Q: What is the starting design, and how does it sit on its target, bacterial large ribosomal subunit protein uL30?

Target: MWYLTDKKAKAMGKIRITQIRSQINRPKNQKLTLEALGLKKNQQSVEHEETPQIKGMVNKVKHLVKVENV

Starting nanobody: EVQLLESGGGEVQPGGSLRLSCAASGFTGTFPMMSWYRQAPGKQREWVSTILKGGEPDYAESVKGRFTISRDNAKNTLYLQMSSLRAEDTAVYYCAAIVIVPGSPRSPILISVDYWGQGTLVTVKP

A: All structures and outcomes here come from comparing computed models, not from measurement. With each chain numbered sequentially, CDR3 residues Leu110 and Ser112 pair backbone to backbone with the target strand at Ser45 and Glu47. Binder Pro32, Met33 and Leu52 cover a helical patch of target Leu32, Ala36 and Met57, while binder Asp58 forms a salt bridge with target Lys60.

Q: What does Leu52Thr do in CDR2?

A: Leu52 rests against target Leu32 and Ala36. The design ranks worse than the start, which remains the incumbent. Threonine reaches only Ala36, probably being too short and polar for this hydrophobic patch.

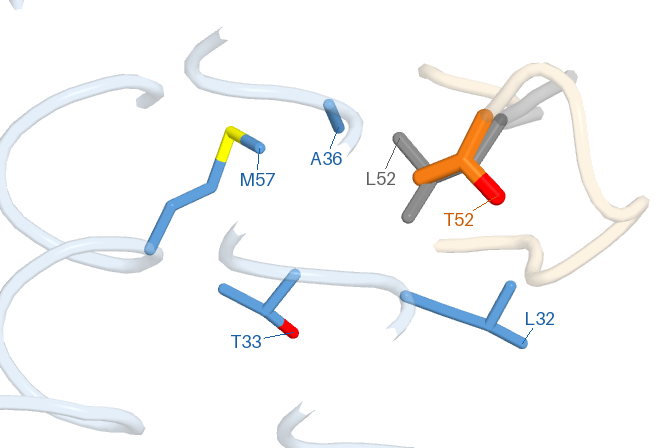
Leu52Thr, old side chain gray and new orange, with target Leu32, Thr33, Ala36 and Met57 in blue. Throughout, dashed lines are the polar contacts of just the one model drawn; the text follows the consensus of the predictions, so the two can differ.

Q: And Ile100Val/Ile109Val in CDR3?

A: Ile100 touches target Gly38 and Val46, and Ile109 lies across target Arg16, Ser45 and Glu47. Predicted affinity is essentially unchanged, so the start stays. The valines give up only Arg16, suggesting that contact matters little.

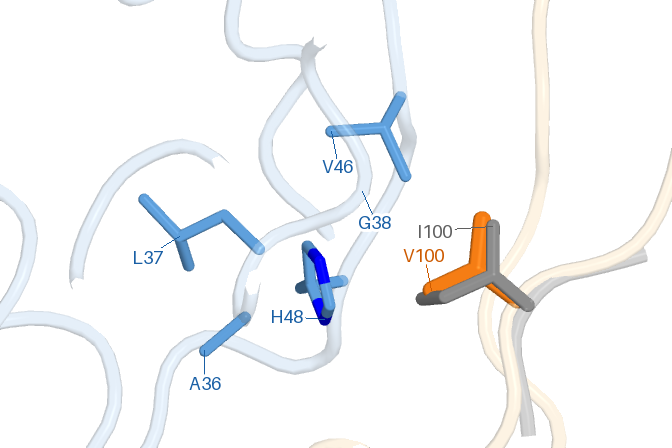
Ile100Val beside target Leu37, Gly38 and Val46.

Q: How about Lys53Asp/Gly55Val/Ile109Pro?

A: In CDR2, Lys53 grazes target Leu32 and Gly55 has no lasting contact; Ile109 lies on the target strand. This design ranks far worse. It cannot be placed reliably, so contacts offer no explanation, though proline might distort the pairing backbone.

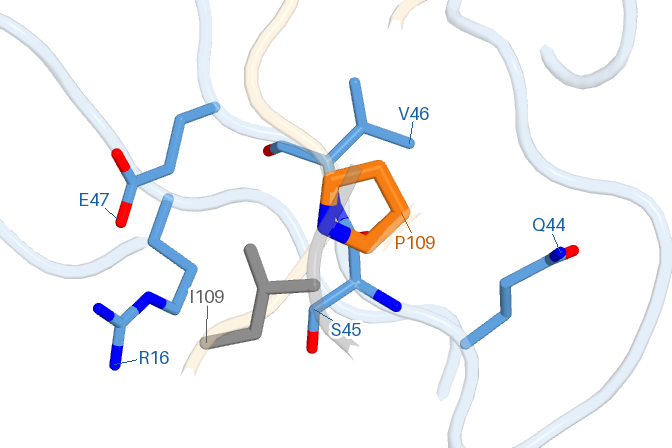
Ile109Pro overlaid on the earlier pose, near target Arg16, Ser45 and Glu47.

Q: What happens with Met33Phe/Gly54Met/Ile111Ser?

A: Met33 in CDR1 meets target Met57, while Gly54 brushes target Leu32 and Ile111 skims target Val46 and Glu47. The predicted loss is large. No dependable pose emerges; phenylalanine may crowd the helices, but any of the substitutions could be responsible.

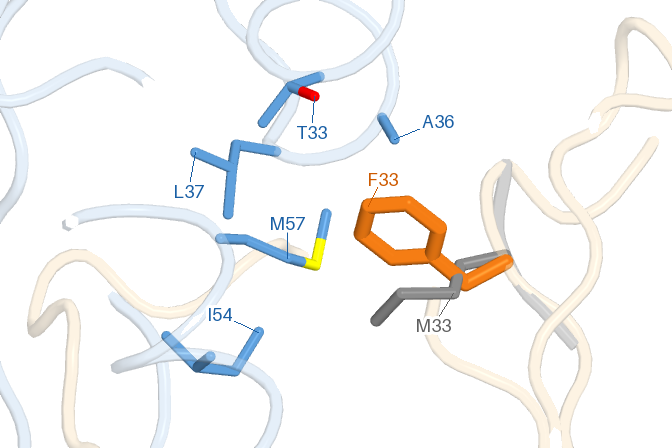
Met33Phe overlaid on the earlier pose, near target Ala36, Ile54 and Met57.

Q: What about Glu56Leu?

A: Glu56, in CDR2, has no consistent partner. The design is predicted to bind better and becomes the incumbent. Leu56 lies against target Lys28, Asn29 and Leu32, plausibly extending the hydrophobic cover. The pose shifts: binder Met33 gains target Ala36, framework Tyr37 gains target Gln53, and Ile109 leaves target Arg16.

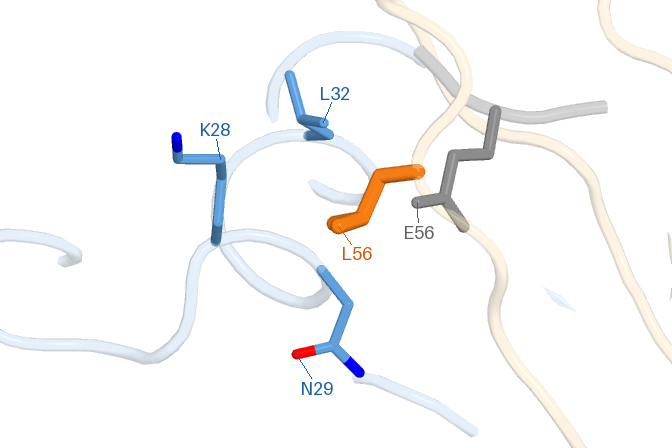
Glu56Leu beside target Lys28, Asn29 and Leu32.

Q: On that background, what does Pro108Gly/Ile109Val/Leu110Lys do?

A: Pro108 and Leu110 make backbone hydrogen bonds with target Glu47, which Ile109 also touches, and Leu110 contacts target Val46 and His48. The design ranks about level and is not kept. Gly108 disengages and Leu56 loses target Leu32, but Val109 spreads along the strand and Lys110 bonds to the target backbone at Gly38, Ser45 and Glu47. These changes may cancel.

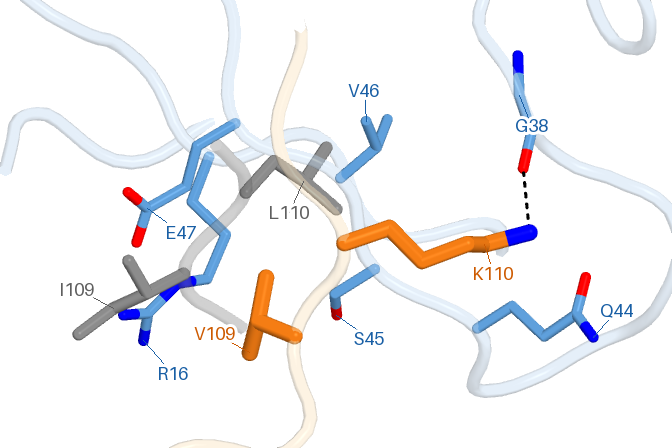
Leu110Lys and Ile109Val with target Gly38, Ser45, Val46 and Glu47.

Q: And Leu52Thr/Asp58Phe/Ile100Val?

A: In the incumbent, Leu52 touches target Asn29 and Leu32, Asp58 bonds to target Asn29 and Lys60, and Ile100 meets target Met57. Predicted affinity falls sharply. The pose is uncertain, but removing the salt bridge may compound the cost of Thr52.

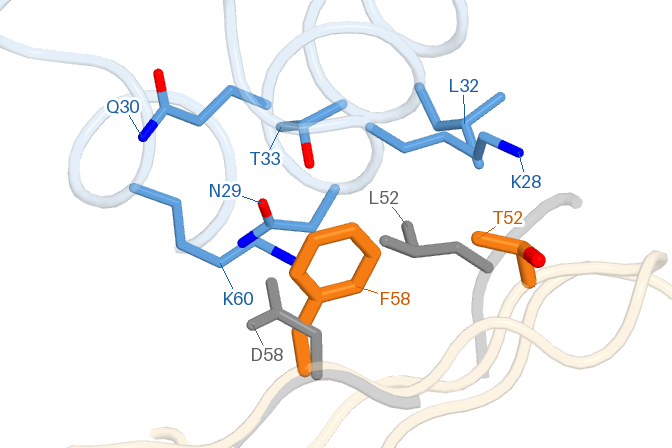
Asp58Phe and Leu52Thr overlaid on the earlier pose, near target Asn29, Leu32 and Lys60.

Q: How does Leu110Ile/Ser112Met fare?

A: Leu110 pairs with target Glu47 and touches Val46 and His48; Ser112 sits against target Ile54. The design underperforms badly in silico, with no trustworthy placement. Altered branching or added bulk might disturb the strand pairing.

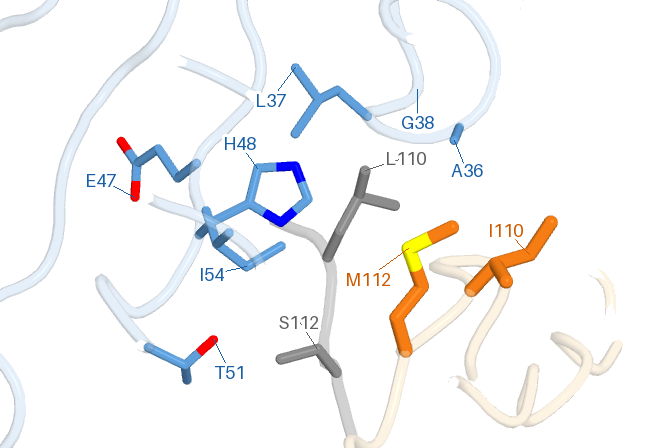
Leu110Ile and Ser112Met overlaid on the earlier pose, near target Glu47, His48 and Ile54.

Q: What of Leu52Ile/Lys53Phe/Leu110Arg?

A: Leu52 contacts target Asn29 and Leu32, Lys53 touches Leu32 and forms a salt bridge with target Glu35, and Leu110 lies on target Val46 and His48. The result is a predicted loss. Ile52 reaches target Leu32, Ala36 and Met57, but Phe53 gives up the salt bridge, and Arg110 trades its packing for a hydrogen bond to target Gly38. Those sacrifices may outweigh any benefit.

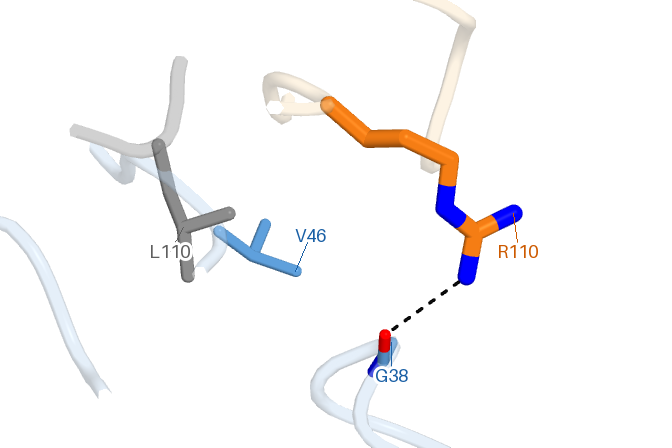
Leu110Arg with target Gly38 and Val46.

Q: And Met33Ile/Leu52Ile/Ser104Pro?

A: Met33 touches target Ala36 and Met57, Leu52 touches target Asn29 and Leu32, and Ser104 in CDR3 has no regular partner. This design outperforms the incumbent in silico and replaces it. Both isoleucines contact Ala36 and Met57, with Ile52 retaining Leu32; Ile100 adds target Leu37 and Ile109 regains target Arg16. Pro104 stays off the interface. Snugger hydrophobic packing or a stiffer loop could explain the gain, but no substitution is isolated.

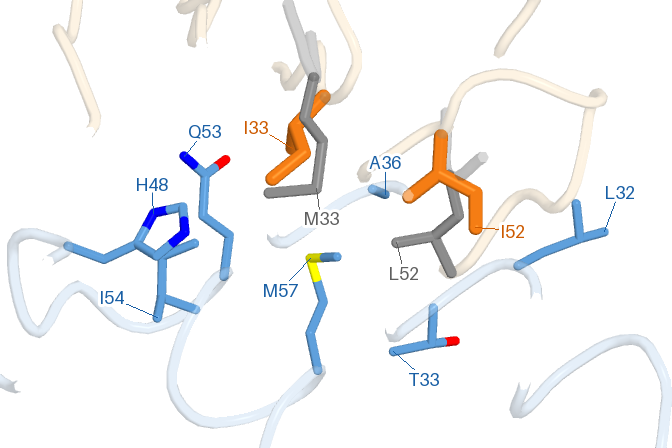
Met33Ile and Leu52Ile with target Leu32, Ala36 and Met57.

Q: What does Ile52Trp do?

A: Ile52 spans target Leu32, Ala36 and Met57. With tryptophan, the design is predicted to bind worse. The ring exchanges Met57 for target Thr33 and the pose shifts. Despite new contacts for binder Leu56 and Asp58, binder Pro32 and Ile33 lose Ala36, and Ile33 also loses Met57. Tryptophan seems bulky enough to lever CDR1 away.

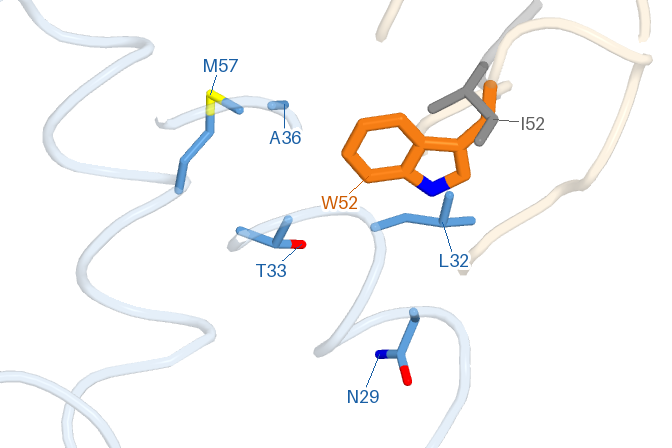
Ile52Trp with target Leu32, Thr33, Ala36 and Met57.

Q: How about Ile52Pro/Ile98Leu/Ile109Glu?

A: Ile52 covers the helical patch, Ile98 in CDR3 lightly touches target His48, Gln53 and Ile54, and Ile109 meets target Arg16, Ser45 and Glu47. The design ranks far worse, and its pose is unresolved. Proline might deform CDR2, and glutamate might repel Glu47.

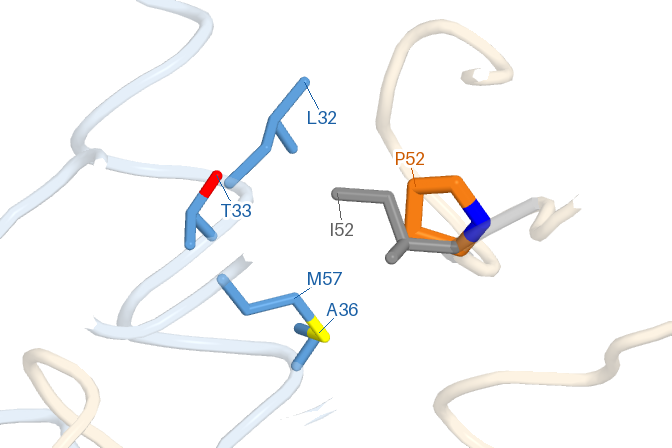
Ile52Pro overlaid on the earlier pose, near target Leu32, Ala36 and Met57.

Q: What comes of Ile33Leu/Asp58Tyr/Pro108Phe?

A: Ile33 contacts target Ala36 and Met57, Asp58 pairs with target Lys60, and Pro108 grazes target Ser45. Predicted affinity falls steeply. Leu33 loses Ala36 and Phe108 finds no stable partner. Tyr58 hydrogen-bonds to target Thr33 and leans on Met57 and Lys60, which may be poor compensation for the salt bridge.

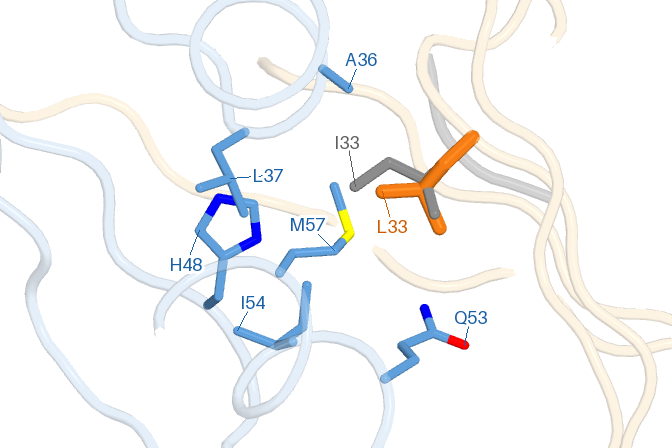
Ile33Leu with target Ala36, Gln53 and Met57.

Q: And Ile33Leu/Ile98Thr/Ile109Leu?

A: Ile33 sits on target Ala36 and Met57, Ile98 skims target His48, Gln53 and Ile54, and Ile109 lies along the strand. This design ranks worse. Leu109 adds target Val46 and framework Arg45 meets target Trp2, but Thr98 disengages and Leu33 again misses Ala36. Side-chain shape, beyond hydrophobicity alone, may matter at binder position 33.

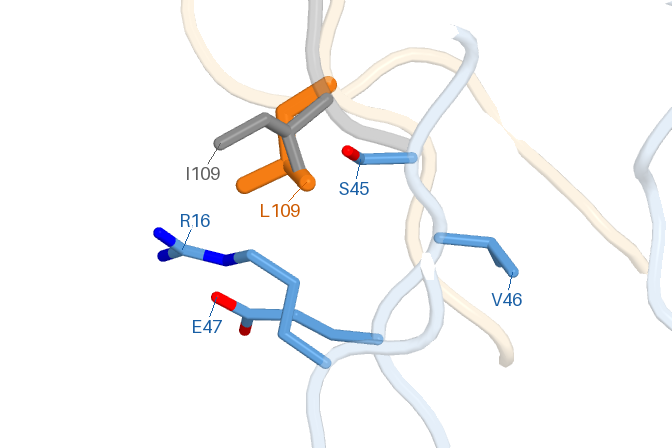
Ile109Leu with target Arg16, Ser45, Val46 and Glu47.

Q: What about Ser35Gly/Val113Lys?

A: Ser35 in CDR1 hydrogen-bonds to target Gln53, while Val113 in CDR3 has no persistent contact. The pair brings a predicted gain and is carried forward. Gly35 only brushes Gln53, binder Ile33 now rests against that glutamine, and Lys113 remains unengaged. Removing the serine may let Gln53 settle closer, though the contacts do not clearly explain the gain.

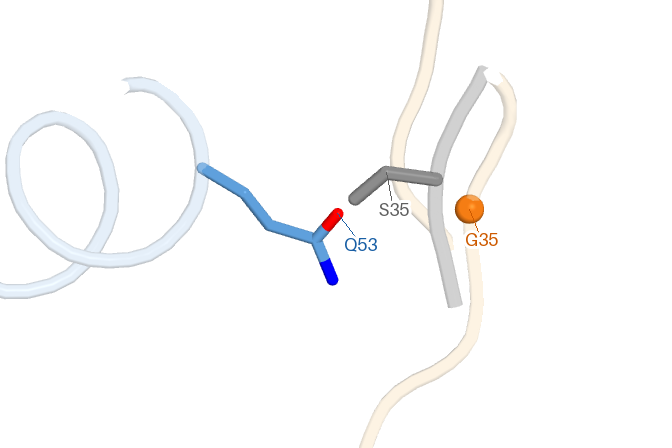
Ser35Gly beside target Gln53.

Q: How does Ile33Met/Ile52Thr/Ile109Val compare?

A: Ile33 and Ile52 together cover target Leu32, Ala36, Gln53 and Met57, and Ile109 spans target Arg16 and Ser45 through Glu47. The design is predicted to bind far worse. Met33 keeps only Met57, Thr52 keeps only Ala36, and Val109 loses target Val46. Binder Trp47, Ile98 and Ile100 also shed contacts. New polar links, including binder Lys53 to target Glu35, apparently cannot replace that packing.

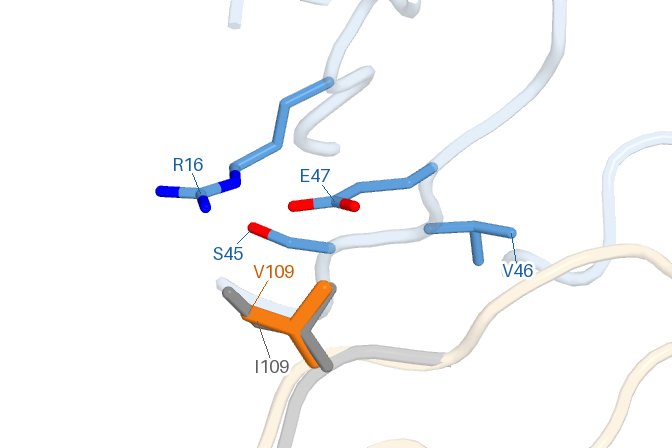
Ile109Val with target Arg16, Ser45, Val46 and Glu47.

Q: Which design ranks best overall?

A: The one carrying Met33Ile/Ser35Gly/Leu52Ile/Glu56Leu/Ser104Pro/Val113Lys. It ranks far better than the start, and its interface is predicted with confidence.

Its sequence: EVQLLESGGGEVQPGGSLRLSCAASGFTGTFPIMGWYRQAPGKQREWVSTIIKGGLPDYAESVKGRFTISRDNAKNTLYLQMSSLRAEDTAVYYCAAIVIVPGPPRSPILISKDYWGQGTLVTVKP

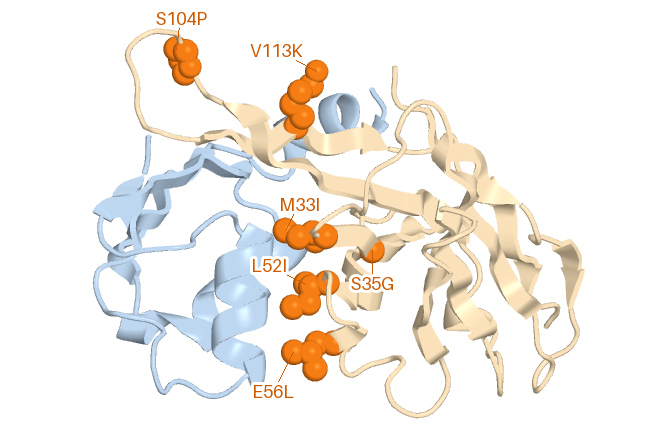
The final complex, target pale blue and binder pale orange, with side chains that differ from the start as orange spheres.

Q: What does this target want from a binder?

A: The predictions favor medium-sized aliphatic side chains over target Leu32, Ala36 and Met57: isoleucine at binder positions 33 and 52, and leucine at 56, the only gain traced to a single substitution. They also favor keeping binder Asp58 opposite target Lys60, and CDR3 paired with the target strand through Leu110 and Ser112, supported by hydrophobic residues at 100 and 109. Framework Tyr37 and Trp47 lie against target Pro52 and Gln53, where a small residue at binder position 35 may help.

Valine appears tolerable at binder positions 100 and 109, whereas threonine and tryptophan at 52 each rank worse. Leucine at 33, aromatics at 58 and proline at 52 or 109 also look best avoided, although that evidence comes only from combined substitutions.